# Shaping a minibinder for a tick transposon protein

The target is a tick transposon protein from Rhipicephalus, possibly a single domain of it.

Target sequence: MTARDLDTCFRFVSQATGTMLCTLEWVDYPWLPGVRKWRKKTLVIAALRRAVEKGSSRQVRLDRVAFLYCWLSSLNLLPVWTLFRFTVAVAKAGGYKAAHLVEHMASALKVLGHRTTSTVTEDKTAVYGCILVDDPEPRAPAHVICVCLWCKLPYMAVYAPNEKIHSDLGVLLAAVLDCDPRRQVCGIYDDLDSARTKALYDALLLSHGSKPVERSLREMN

Starting minibinder: SSGFAFNMAEDLYLNAGDFSKKTFKEYIKELEEYLENDPDASERMVRLAKFLIELAKDILKEA

All structures and binding outcomes here are computed, not measured.

## 1. A9->W and I59->A

Problem: Would you expect A9->W and I59->A to help the binder engage the target?

Solution: No, they should hinder it severely. In the starting design, A9 in helix 1 rests against target L200, and I59 in helix 3 against target H208. The variant has no reliably modelled placement. Tryptophan may crowd a snug site, or alanine may leave a gap. The starting design remains the current lead.

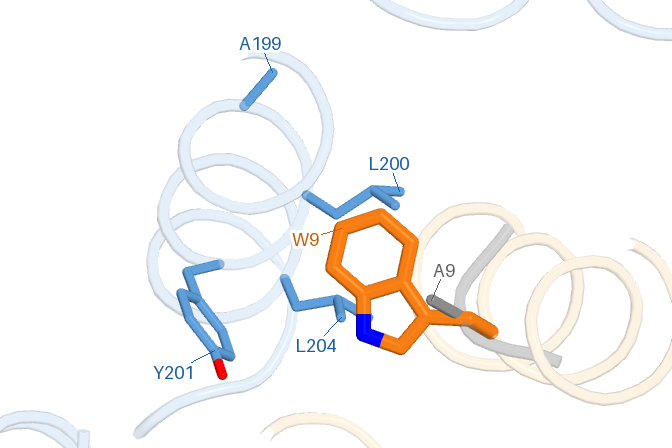
A9->W laid onto the earlier pose near target L200 and L204, with the old side chain gray, the new one orange and target residues blue. Each close-up shows one of several predicted models, with close polar atoms joined by dashes; the text follows the consensus of the predictions, so the two can differ.

## 2. E10->N and L12->V

Problem: Do E10->N and L12->V strengthen or weaken the complex?

Solution: They are predicted to weaken it greatly. In helix 1, E10 lies against target K152, while L12 touches target L204 and makes a backbone hydrogen bond to H208. The variant's position is uncertain. Losing a negative charge beside lysine could matter, as could valine's shorter reach.

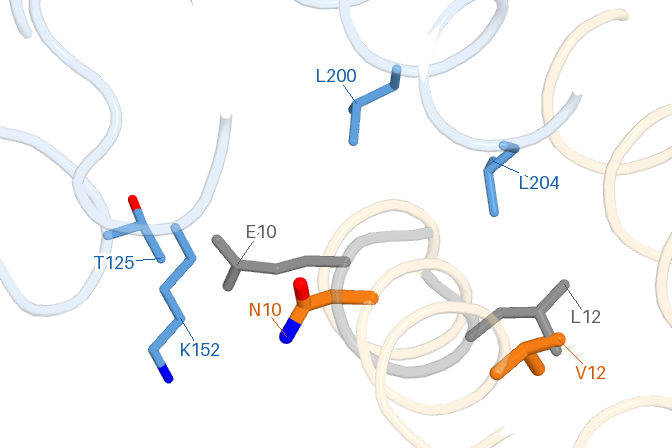
E10->N and L12->V laid onto the earlier pose near target K152, L200 and L204.

## 3. E10->I and L12->I

Problem: Do E10->I and L12->I undermine what the current lead does well?

Solution: Yes, badly, according to the prediction. No dependable arrangement replaces the contacts with target K152 and L204. Like the previous variant, this one removes the charge at binder position 10 and puts a beta-branched residue, less comfortable in a helix, at 12. Either could be responsible.

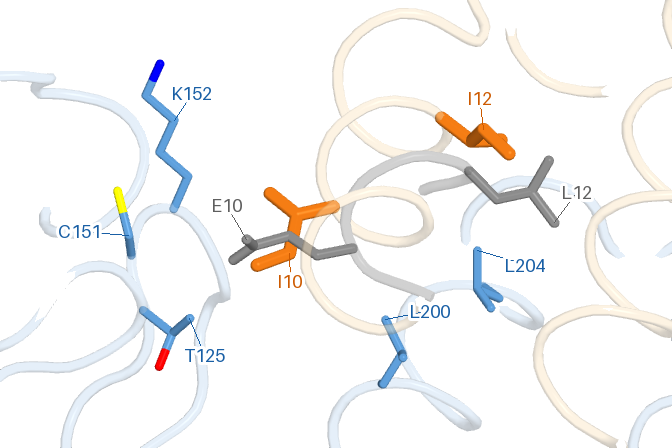
E10->I and L12->I near target K152, L200 and L204.

## 4. Y13->F and L48->M

Problem: True or false: the variant with Y13->F and L48->M binds less tightly than the current lead.

Solution: True, it is predicted to bind far less tightly. Y13 in helix 1 nestles among target L153, A203, L204 and S207, and its backbone bonds to H208. L48 in helix 3 meets target Y201. The variant cannot be placed with confidence, so the lost hydroxyl and the more flexible methionine are both suspects.

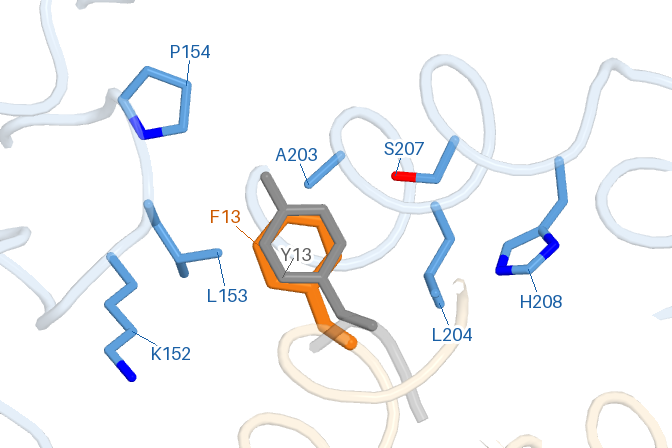
Y13->F among target L153, A203, L204, S207 and H208.

## 5. L52->I and E54->S

Problem: Good or bad for binding: L52->I with E54->S?

Solution: Very bad, in the prediction. In helix 3, L52 only grazes target L204, while E54 lies along target L217 and M220. The variant's docking is unresolved. Serine may be too short to cover that hydrophobic patch, though the swaps are not separated here.

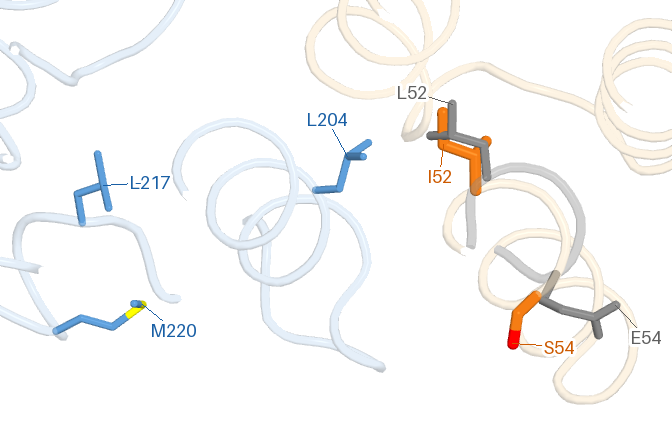
L52->I and E54->S near target L204, L217 and M220.

## 6. L52->A

Problem: Might the L52->A variant be expected to bind more poorly?

Solution: Yes, much poorer binding is expected, with no trustworthy model of the complex. Losing a faint contact with target L204 hardly explains that. The leucine may instead support the binder's own fold. The starting design is still the current lead.

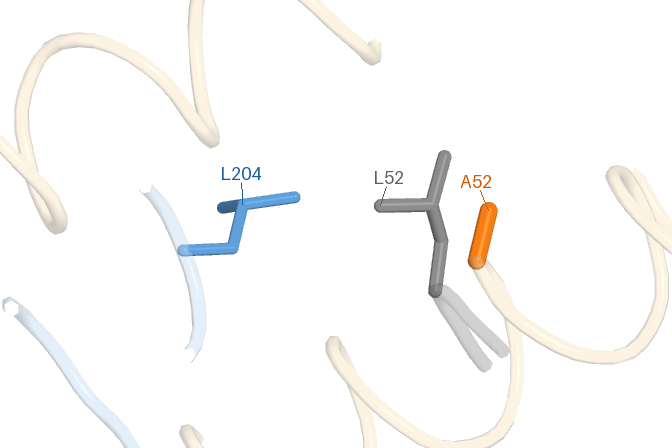
L52->A laid onto the earlier pose beside target L204.

## 7. R44->Q

Problem: Would you expect R44->Q to help the binder engage the target?

Solution: Yes, it should help. R44 in helix 3 forms a salt bridge with target D191, touches D193, S194 and T197, and hydrogen bonds to S194. Glutamine gives up D191 and D193 but hydrogen bonds to both S194 and T197, still resting on the latter. Elsewhere, binder A16 loses target H208 and binder L55 loses target L217.

A shorter, neutral amide seems to suit these hydroxyl groups well enough to outweigh the losses. This variant becomes the current lead.

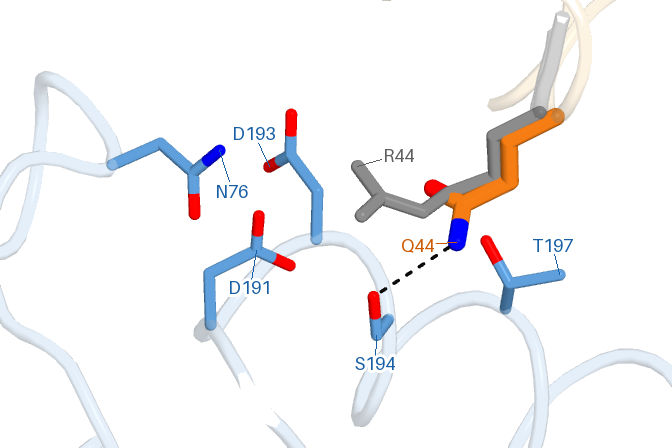
R44->Q near target D191, D193, S194 and T197.

## 8. D18->S and R47->N

Problem: Do D18->S and R47->N strengthen or weaken the complex?

Solution: They are predicted to strengthen it. Position 18 in helix 1 has no lasting target contact before or after. R47 in helix 3 brushes target Y201 and M220, and asparagine brushes only Y201. The contacts do not explain the gain, and both swaps join the current lead.

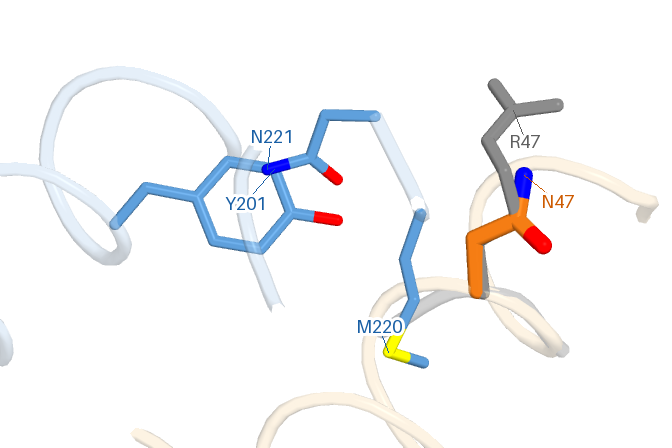
R47->N near target Y201, M220 and N221.

## 9. G3->E and E54->L

Problem: Do G3->E and E54->L undermine what the current lead does well?

Solution: No, they are predicted to build on it. G3 in helix 1 has no persistent target contact, whereas glutamate forms a salt bridge with target R196. Binder position 54 shifts from target L217 to S216 on becoming leucine, and binder F51 gains target V213.

The charge pair may secure one end of the interface while leucine suits the largely hydrophobic surroundings at the other. Neither earns the credit alone, and both enter the current lead.

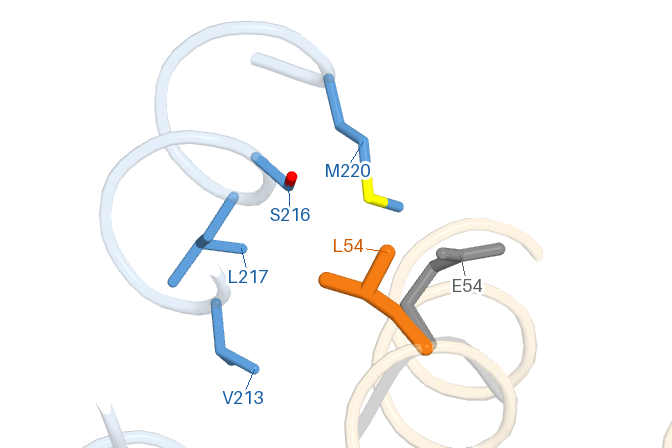
E54->L near target V213, S216, L217 and M220.

## 10. E30->D

Problem: True or false: the E30->D variant binds less tightly than the current lead.

Solution: False, predicted binding is roughly equal. This helix 2 position keeps its charge and stays clear of the target with either residue. The swap is not kept.

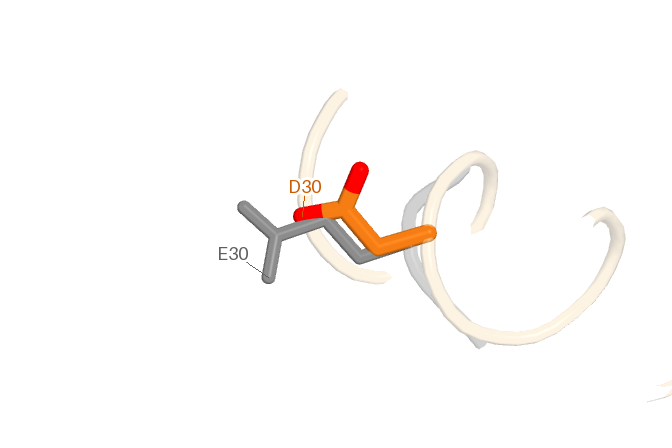
E30->D, with no target residue close enough to draw.

## 11. L12->F and D58->I

Problem: Good or bad for binding: L12->F with D58->I?

Solution: Bad, the prediction says. Binder F12 keeps leucine's contacts and also leans on target H208. In helix 3, I58 still touches target V213 but loses aspartate's hydrogen bond to S210. Binder L52 settles against target L204, yet binder Y13, A16 and F51 lose target L204, H208 and V213, respectively.

The ring may displace its neighbors, or the missing hydrogen bond may loosen helix 3. The current lead stands.

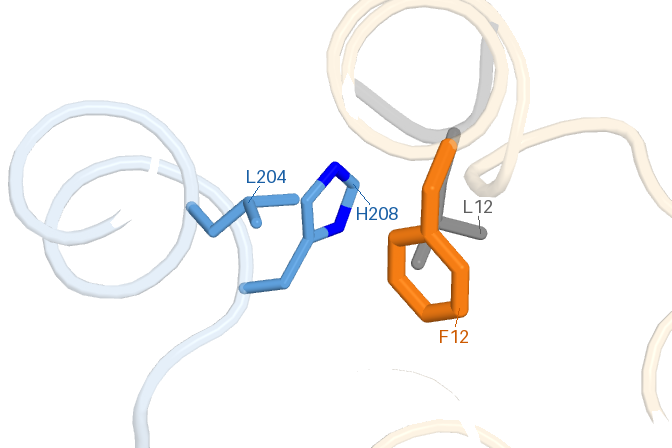
L12->F beside target L204 and H208.

## 12. S2->N

Problem: Might the S2->N variant be expected to bind more poorly?

Solution: No, binding should be similar. S2, at the start of helix 1, skims target D193, and asparagine hydrogen bonds to it. A bond this near the chain's end may gain little over bonding with water. The swap is left behind.

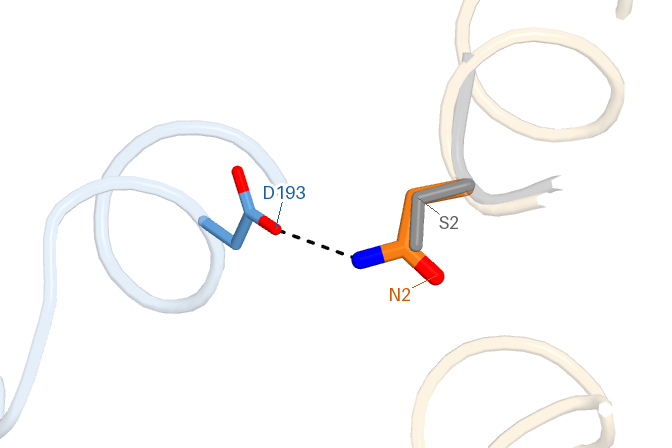
S2->N beside target D193.

## 13. L52->I

Problem: Would you expect L52->I alone to help the binder engage the target?

Solution: No, predicted engagement seems unaffected, and the current lead stays. Both residues just graze target L204. Isoleucine preserves the bulk that alanine removes, which fits a structural role. It also casts suspicion on E54->S in variant 5, although the background has since changed.

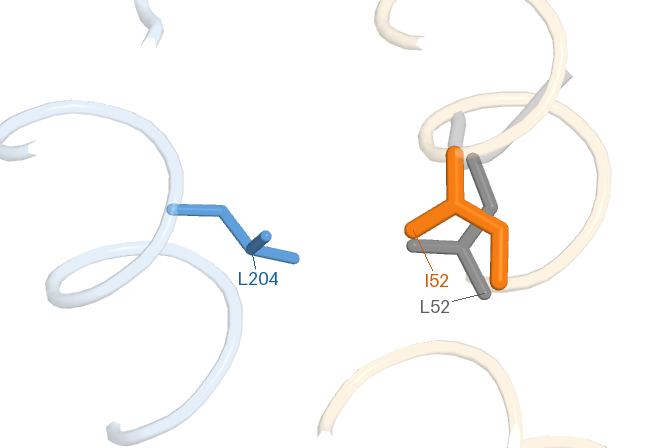
L52->I beside target L204.

## 14. F51->R and D58->E

Problem: Do F51->R and D58->E strengthen or weaken the complex?

Solution: They are predicted to weaken it greatly. F51 in helix 3 sits among target Y201, L204, L205, V213 and L217, while arginine rests only on M220. Binder E58 trades target S210 and V213 for a glancing touch of P212. Binder E62 picks up the S210 hydrogen bond and Q44 gains target D193, but F6 and Q44 lose their packing with target T197, and L54 loses S216.

A charged side chain probably fits this hydrophobic pocket poorly, though the longer acid may contribute. Neither swap is kept.

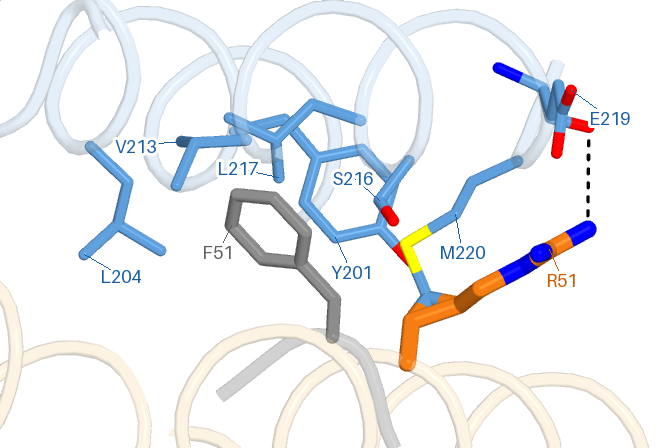
F51->R near target Y201, L204, V213, L217 and M220.

## 15. F51->M and L54->Q

Problem: Do F51->M and L54->Q undermine what the current lead does well?

Solution: Yes, a large loss is predicted. Binder M51 keeps target Y201 and reaches M220 but leaves the rest of the pocket. Binder Q54 scarcely meets target S216. Binder L55 loses target H208, and D58 loses S210 and V213. Hydrophobicity at 51 may be insufficient without the ring's shape, but the glutamine could share the blame.

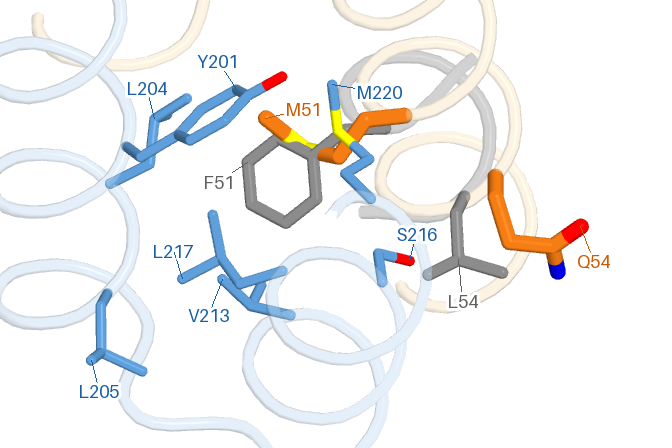
F51->M and L54->Q near target Y201, L204, V213, S216 and L217.

## What this target wants

The best design is variant 9, carrying G3->E, D18->S, R44->Q, R47->N and E54->L. It is predicted to bind far better than the start, with a confidently modelled interface.

Final sequence: SSEFAFNMAEDLYLNAGSFSKKTFKEYIKELEEYLENDPDASEQMVNLAKFLILLAKDILKEA

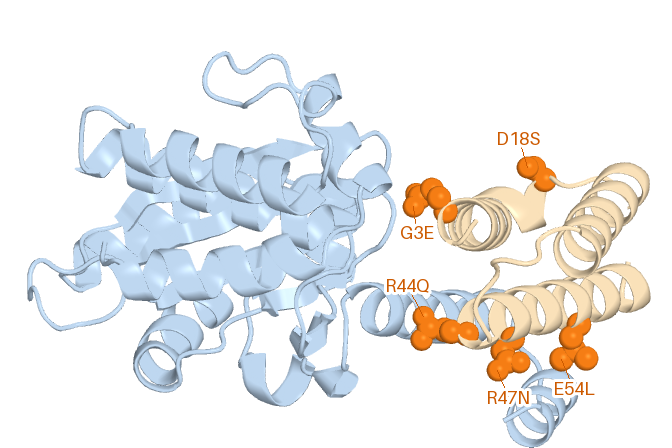
The final complex, with the target pale blue, the binder pale orange and the changed side chains as orange spheres.

The predictions favor a hydrophobic face built from helices 1 and 3. Binder F6 and a small A9 cover target L200, while L12, Y13 and L55 gather around target L204 and H208, with I59 also against H208. Binder L48 meets target Y201, and aromatic F51 fills the neighboring pocket, with L54 nearby against S216.

Around that face, they favor a neutral amide at binder 44 for target S194 and T197, and acids at 3, 10 and 58 facing target R196, K152 and S210. Position 52 appears to need a bulky aliphatic residue.

They argue against alanine at 52. Since the other losses come from paired swaps, they warn more tentatively against replacing F51, Y13 or D58, enlarging A9, putting beta-branched or aromatic residues at 12, or using serine or glutamine at 54.